# Reading a minibinder's interface with a phospholipase C/D domain protein

The starting design is an 86-residue minibinder with three helices. It rests on its target, a phospholipase C/D domain-containing protein from Bacillales, mainly through the first two helices and the loop between them.

Target sequence: MGSRIMHYCIASLLADKLKPEPRSDFLLGGIAPDIHGLMGVPKGKTHFKDLDENGKNRINLDRFLHTYETRLAEPFYLGYLCHLISDQVWLAFYLEKVAYVSREQWQADLEKSYRDFNRLNGRIIKLYELKLSPLTVPLFEIEGYDQTYLPTLIDELALDFQLDASLETEKLEFYKNHNQEITSYINQAVNSCLKILSNHVGITINQHFPSFFHSKSINSKRE

Starting design: YTYTPEEEARLRAAADEIKDYLADALDEQESDPGEQNANDTATPLELEALDAANEFMYAFRNRSASADELDAIAERFRELLAEVRS

The predicted pose of the binder on its target:
């Protein structure tokens, strides 16, 4: 999926528009689902994946929204939701970039994509003028989430900001030069988050954070 | 090749169905905590389904097959997928 810096970028851009209080809880929520590696569990444990009626293991946004309906006023939970949305957008975006030449090239392209993330992180930080905000762990309860690993995740984000300058000049292997494809993804993810928040949570762009929480009961069904 | 509007709509629906499977396969390759290659653990039927999916998407994107040929690849993909899930 997207890198931790890409998720932090998306969360930062959304925070600028939504002005959640505290901002740091929203930003932490935006990277929190990618704790599964530190926890030693499958990604589906923290990304709310369920088998659908066709046996497809998919991010179930509706289960997240219904399970935490009374907690969505809290910025951490909204950031968490936005991460899940951004991962769905990534899958669609990535599949438009694959050449589909062969099964072997499919695997090689995925590996190239992950190597490019290391090359793109510094470019994203500079392009969007991202700042490493102080992050503290709020009170939250997410099923199966071991928050004792969150301090380590925060430390890893700090390391992502300590970039190797040589990576910023390396030629990209999968994504085109000039970073246009990645900025297009980031914009698509931000726009998808704003649309879903508006439709399912009653959040409008440019409203103050208290206005953001006036929509208490949003019963929405997707697909 | 050039497709009629009806053929374009039908082939895009098939492409969307195939992308759903590819999204699953991609996401499964990312879900393990190790760096295990999912292609190394896939069953022969799963590998054939991935081959058919790639064949369809390549030919549709590049307009390198007729609508009838694409329909046949999509039908083969559906048959393989039904066997994978049985």
């Amino acid at each position: 999926m997207g890198s931790r810096i890409m998720h932090y970028c998306i969360a930062s851009l959304l925070a600028d528009k939504l002005k959640p209080e505290p901002r740091s809880d929203f930003l932490l929520g935006g990277i929190a689902p990618d704790i599964h590696g530190l926890m030693g569990v499958p990604k589906g444990k923290t990304h709310f994946k369920d088998l659908d009626e066709n046996g497809k293991n998919r991010i179930n946004l509706d289960r997240f929204l219904h399970t935490y309906e009374t907690r969505l006023a809290e910025p951490f939970y909204l950031g968490y939701l936005c991460h899940l949305i951004s991962d769905q957008v990534w899958l669609a975006f990535y599949l438009e970039k694959v050449a589909y030449v062969s099964r072997e090239q499919w695997q090689a392209d995925l590996e190239k994509s992950y190597r490019d993330f290391n090359r793109l992180n510094g470019r994203i930080i500079k392009l969007y003028e991202l700042k490493l905000s102080p992050l503290t762990v709020p009170l939250f309860e997410i099923e199966g989430y071991d928050q004792t690993y969150l301090p380590t995740l925060i430390d890893e984000l700090a390391l992502d900001f300590q970039l190797d300058a040589s990576l910023e000049t390396e030629k990209l292997e999968f994504y085109k030069n000039h970073n246009q494809e990645i900025t297009s993804y980031i914009n698509q993810a931000v726009n998808s988050c704003l649309k879903i928040l508006s439709n399912h949570v009653g959040i409008t762009i440019n409203q103050h954070f208290p206005s953001f929480f006036h929509s208490k009961s949003i019963n929405s069904k997707r697909e | 090749y050039t497709y009629t509007p009806e053929e374009e709509a039908r082939l895009r629906a098939a492409a969307d169905e195939i992308k759903d499977y590819l999204a699953d396969a991609l996401d499964e390759q990312e879900s393990d905590p190790g760096e295990q290659n999912a292609n190394d653990t896939a069953t022969p039927l799963e590998l054939e389904a991935l081959d058919a999916a790639n064949e369809f998407m390549y030919a549709f994107r590049n307009r390198s097959a007729s609508a009838d040929e694409l329909d046949a690849i999509a039908e083969r993909f559906r048959e393989l997928l039904a066997e994978v899930r049985s």

On binder helix 1, L22 and L26 cover a hydrophobic target patch that includes L91, L95 and W106, while D20 and D27 pair with basic residues nearby. The loop passes the target's Q107 and Y114, and helix 2 lies against its Y100 and R103.

All structures and outcomes here are computed predictions, untested by experiment. Each variant is built on and compared with the working design, meaning the best so far.

## Helix 1 and the surfaces beside it

What is the net effect on predicted binding when the starting design takes the mutation D24N?

Result: No net effect. On binder helix 1, D24 only grazes the target's K56, N57 and R58. Asparagine gives up the charge and hydrogen-bonds to the backbone of target N57, apparently an even trade. The mutation is not kept.

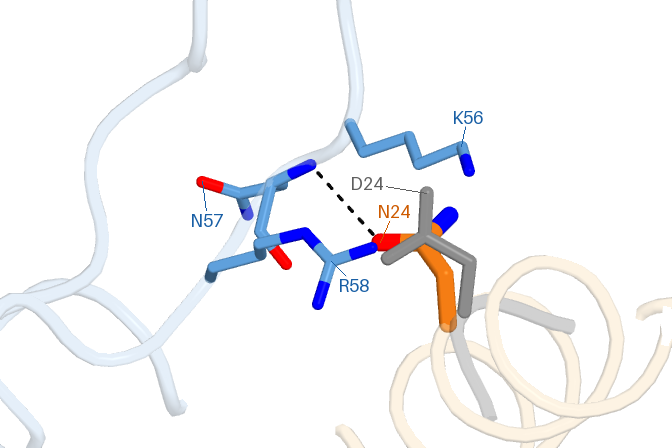
D24N beside target K56, N57 and R58, with the old side chain gray, the new one orange and target residues blue. The close-ups each come from a single predicted structure, whose polar contacts are dashed; the text follows the consensus of the predictions, so the two can differ.

Relative to the working design, would E30M/L47Q be expected to raise or lower binding?

Result: Lower it, most likely. The binder's loop residue E30 forms a salt bridge with target K43 and hydrogen bonds with Y114 and the M1 backbone. Methionine instead lies against target W90, Y94 and L110, with a backbone hydrogen bond to Y114. Binder position 47 touches target R103 either way. The lost charge pair may matter, but neither mutation is tested alone.

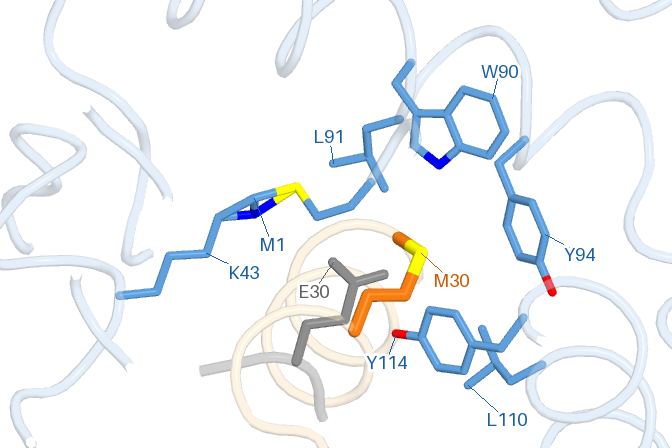
E30M among target M1, K43, W90, Y94, L110 and Y114.

Does Q29L/Y58N make this a weaker binder?

Result: Yes, far weaker in the prediction. Binder position 29 keeps its contact with target L110. On helix 2, Y58 covers the target's Y100 and V101, whereas the smaller asparagine reaches only Y100. The salt bridge from binder D27 to target K43 also disappears. Either mutation could be responsible.

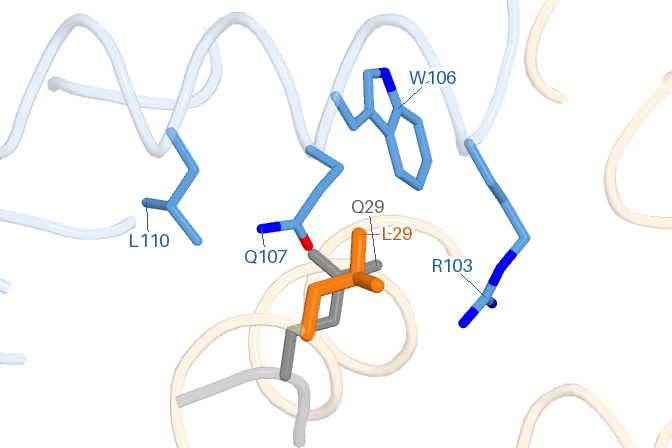
Q29L with target R103, W106, Q107 and L110.

## Along the target helix from R103 to Y114

What does D51I do to the binder's affinity?

Result: It sharply lowers predicted affinity. On binder helix 2, D51 rests against target R103 and forms a salt bridge with it. Isoleucine cannot pair with that charge, a plausible cause, but the variant cannot be placed reliably on the target, so its contacts are unknown.

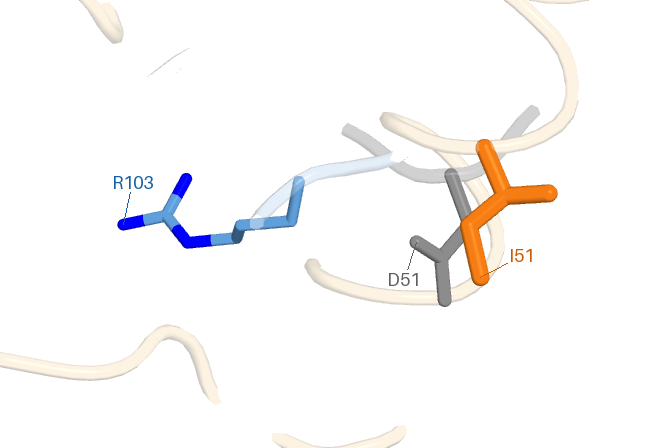
D51I and target R103.

Would you classify E35P as affinity-enhancing, affinity-reducing or neutral?

Result: Strongly affinity-enhancing, as modelled. In the binder's loop, E35 has no lasting contact, while proline settles against target L110, E111 and Y114. Binder Q36 gains a backbone hydrogen bond to target Q107, although binder E30 lets go of Y114. Proline offers a nonpolar ring and restricts the backbone, so it may both cover this surface and steady the loop. E35P joins the working design.

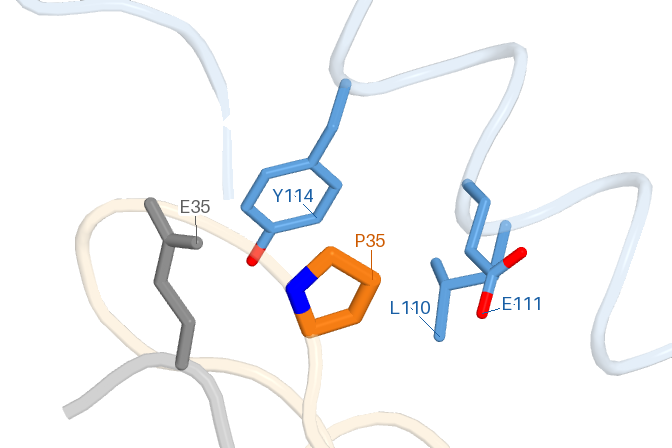
E35P with target L110, E111 and Y114, the old binder laid onto the new pose.

## The target's basic strand and aromatic patch

Does the D24Q/M57W variant gain or lose affinity?

Result: It loses a great deal of predicted affinity. In the working design, binder D24 now has a salt bridge to target R58, which glutamine forfeits. Binder M57 lies against target Y100, whereas tryptophan contacts E96 and hydrogen-bonds to the L95 backbone. The binder shifts, and its L22 also leaves target Y100. The bulky ring may force that movement, though its effect is not isolated.

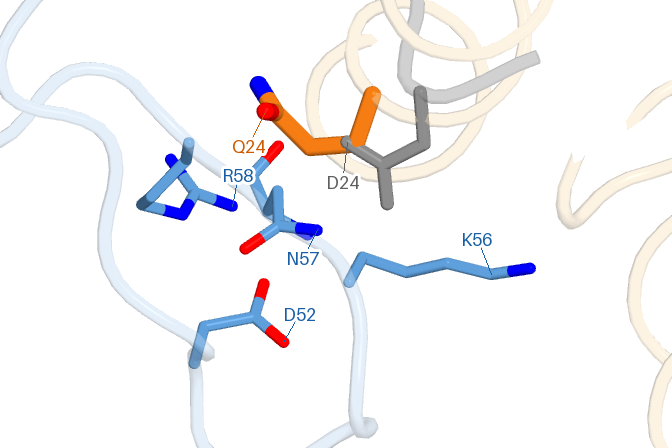
D24Q near target D52, K56, N57 and R58.

What is the net effect on binding when the working design takes D20E/L50E?

Result: A large net loss in computed binding. Binder position 20 retains its salt bridge to target R58. Binder L50 sits against target R103 and W106, and glutamate there pairs with the arginine while still touching the tryptophan. Meanwhile, binder L26 loses target Y94, L95 and L110. The added charge pair seems a poor return for that hydrophobic packing.

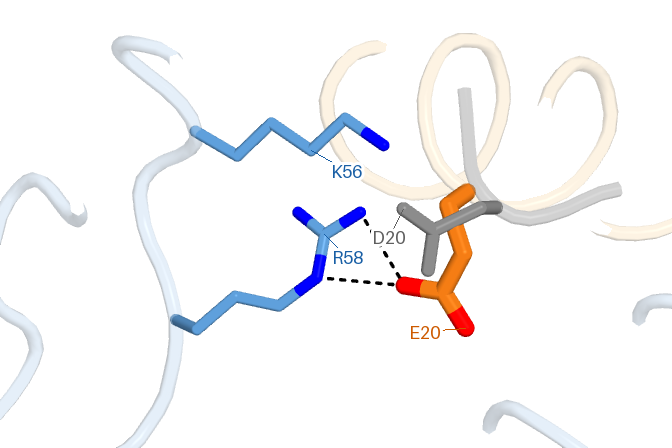
D20E beside target K56 and R58.

Would L22W/P35T be expected to raise or lower binding relative to the working design?

Result: Most likely lower it, by a wide margin. Binder L22 nestles among target L95, Y100 and W106. Tryptophan exchanges L95 for A99, and the binder changes position. Threonine at binder position 35 keeps none of proline's steady contacts. Both sites are disturbed together, so their shares of the loss are unknown.

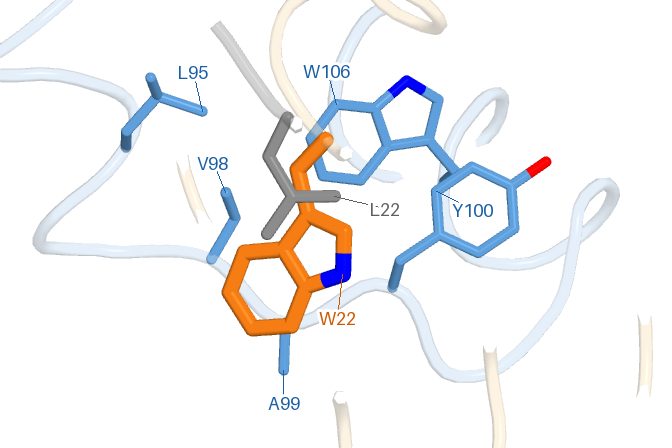
L22W among target L95, V98, A99, Y100 and W106.

Does D24K weaken the binder's hold on the target?

Result: No, predicted binding is about the same. Like aspartate, the lysine lies along target K56 and R58. It replaces the salt bridge to R58 with one to target D52, while bringing its positive charge near the arginine. With both charges on offer, this surface seems to accept either. The working design keeps D24.

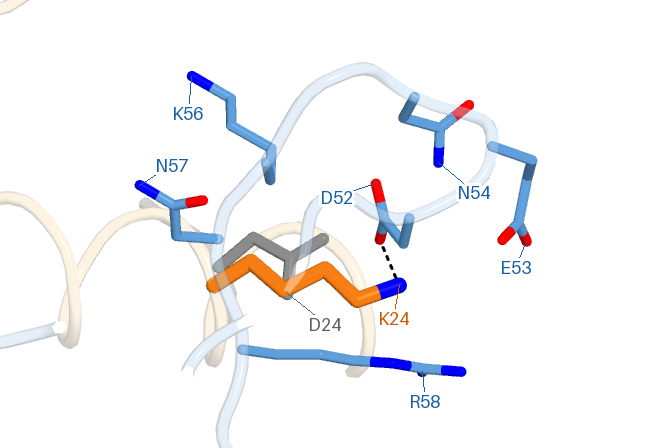
D24K near target D52, K56 and R58.

## The binder's loop and its flanks

What does Q29Y do to affinity for the target?

Result: It greatly lowers modelled affinity. At the end of binder helix 1, Q29 now hydrogen-bonds to target W106 and Q107 as well as touching L110. Tyrosine retains only the L110 contact, and binder P35 comes away from target L110, E111 and Y114. The ring probably costs both the hydrogen bonds and the seating of the loop.

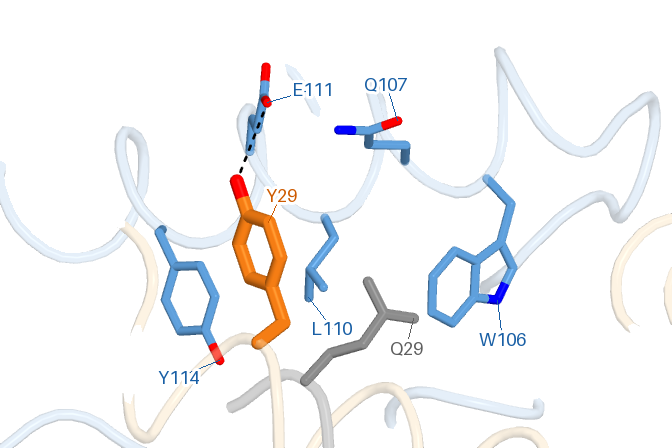
Q29Y with target W106, Q107, L110, E111 and Y114.

Is Q29F/N37D affinity-enhancing, affinity-reducing or neutral?

Result: Strongly affinity-reducing, by prediction. Phenylalanine loses the hydrogen bonds of binder Q29 and finds no stable partner. At binder position 37, aspartate touches target Q107 as asparagine does, but puts a negative charge near target E111. Lost bonds and added repulsion could both contribute.

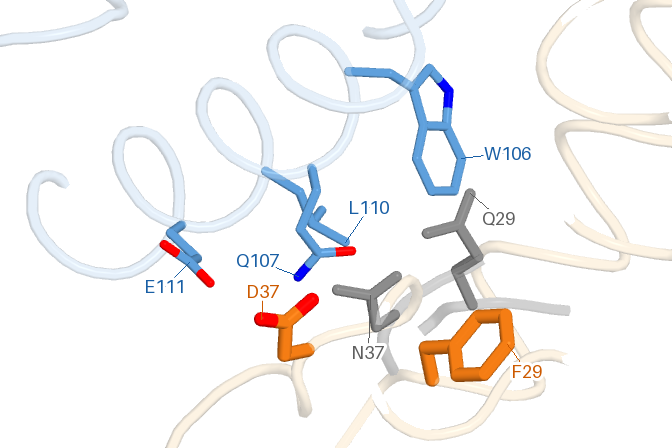
Q29F/N37D with target W106, Q107, L110 and E111.

Can you tell whether N37L gains or loses affinity?

Result: It loses affinity in the model. Leucine preserves the contact with target Q107, but other binder residues give way: P35 leaves target E111, A38 loses its backbone hydrogen bond to Q107, and L50 leaves target W106. The cost appears indirect, perhaps through a change in how the loop lies.

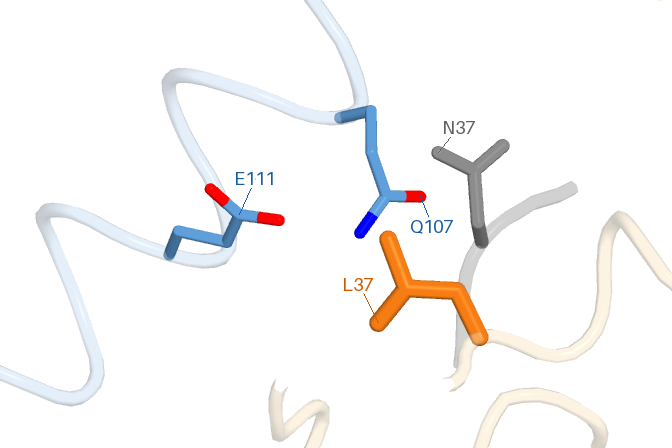
N37L beside target Q107 and E111.

What is the net effect of A38I/L50F on binding?

Result: A net gain in predicted binding. Isoleucine keeps the backbone hydrogen bond from binder position 38 to target Q107 and adds packing against R103. Phenylalanine meets target R103 and W106, as leucine does, and its flat ring may suit their planar side chains better. Binder N37 and D51 lose some packing, though D51 keeps its salt bridge. Neither mutation can be credited alone, and both join the working design.

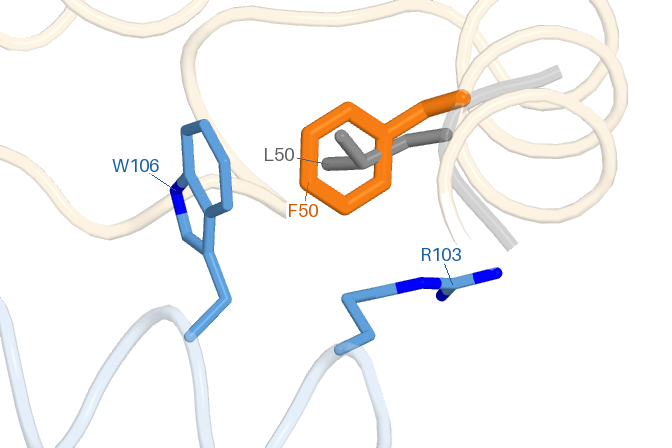
L50F with target R103 and W106.

## Across the binder's helices

Compared with the working design, should A23W/I38H raise or lower binding?

Result: Neither; binding is expected to stay about level. Binder A23 scarcely reaches target L91 and L95, while tryptophan spreads over both, plus R58, Q88 and A92. However, histidine drops isoleucine's contact with target R103, binder L22 leaves target L95, and binder D27 loses its salt bridge to target K43. Gains and losses may cancel, and the pair is not kept.

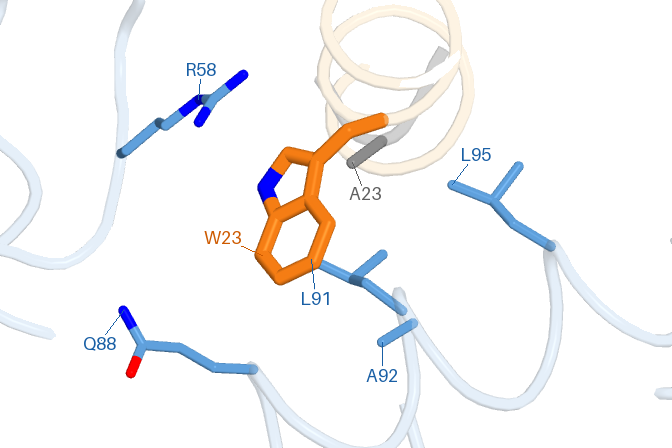
A23W among target R58, Q88, L91, A92 and L95.

Does N54R, on binder helix 2, make this a weaker binder?

Result: No, computed binding is essentially unchanged. Arginine keeps asparagine's contact with target Y100, reaches S102 and hydrogen-bonds to the backbones of Y100 and V101. The contacts do not explain why these additions bring no benefit. The binder retains N54.

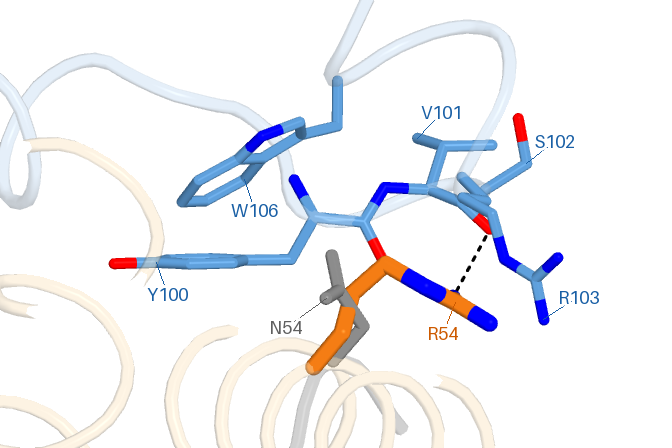
N54R near target Y100, V101 and S102.

What does D20E/R85M do to affinity?

Result: Nothing meaningful; predicted affinity holds steady. Binder E20 keeps the salt bridge to target R58 but lacks aspartate's backbone hydrogen bond. On helix 3, methionine still touches target N54, giving up arginine's hydrogen bond to that backbone while removing a positive charge near target K56. These effects may balance, and neither mutation is carried forward.

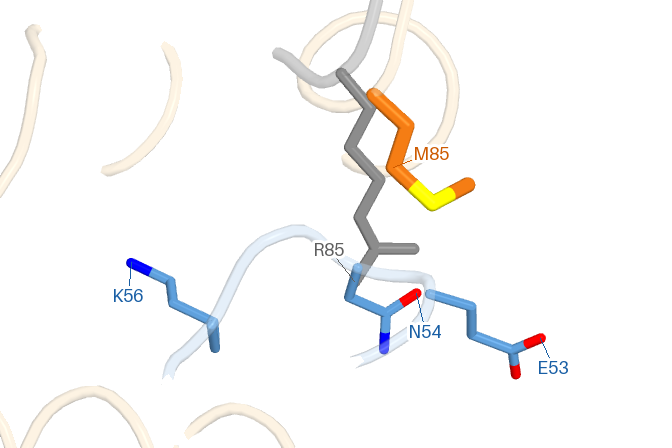
R85M beside target E53, N54 and K56.

How would you classify Q29K: affinity-enhancing, affinity-reducing or neutral?

Result: Affinity-reducing, according to the prediction. Binder Q29 hydrogen-bonds to target W106 and Q107 and touches L110, while lysine holds no consistent contact. Glutamine's amide can both donate and accept hydrogen bonds, which may be why another long, polar side chain is no substitute.

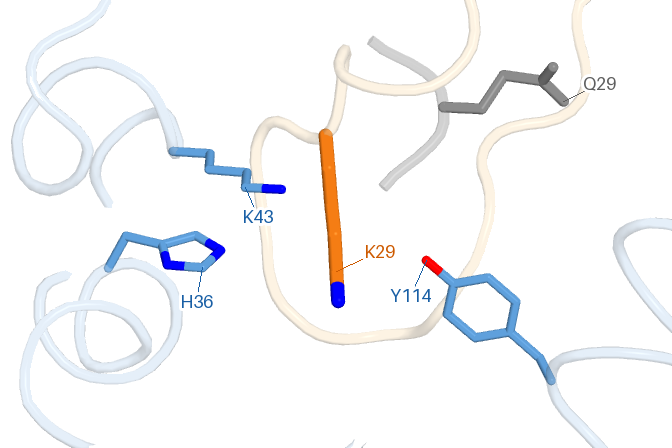
Q29K with target H36, K43 and Y114, the old binder laid onto the new pose.

## The whole interface

The best design of the series carries E35P/A38I/L50F. It is predicted to bind far better than the start, and its interface is modelled with confidence.

Final design: YTYTPEEEARLRAAADEIKDYLADALDEQESDPGPQNINDTATPLELEAFDAANEFMYAFRNRSASADELDAIAERFRELLAEVRS

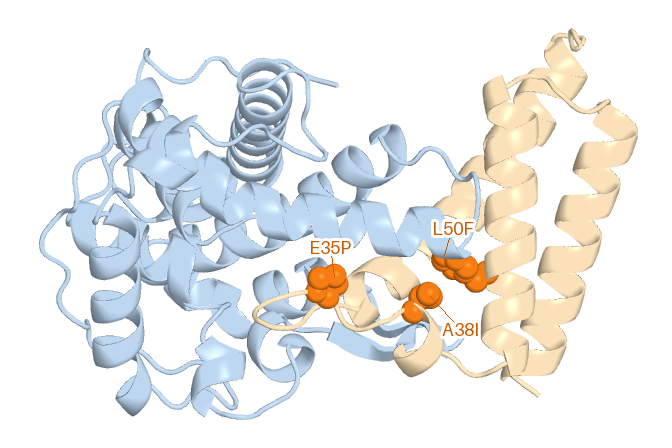
The final complex, with the target pale blue, the binder pale orange and the side chains changed by E35P/A38I/L50F as orange spheres.

The predictions favor a hydrophobic center, with binder L22 and L26 on the patch around target L95 and W106, and binder M57 and Y58 against target Y100. In the loop, they favor proline at 35 against target L110, E111 and Y114, with glutamine at 29 and asparagine at 37 nearby. Around target R103, they favor an acid at binder position 51 and nonpolar neighbors, with I38 and F50 the best pairing tried.

Binder positions 24 and 54 tolerate the single mutations tried, so added contacts need not improve predicted binding. The predictions argue most directly against replacing binder Q29 or putting hydrophobic residues at 37 or 51. With less certainty, because the evidence comes from paired mutations, they also discourage tryptophan at 22 or 57, methionine at 30, an acid at 50 and loss of the aromatic ring at 58.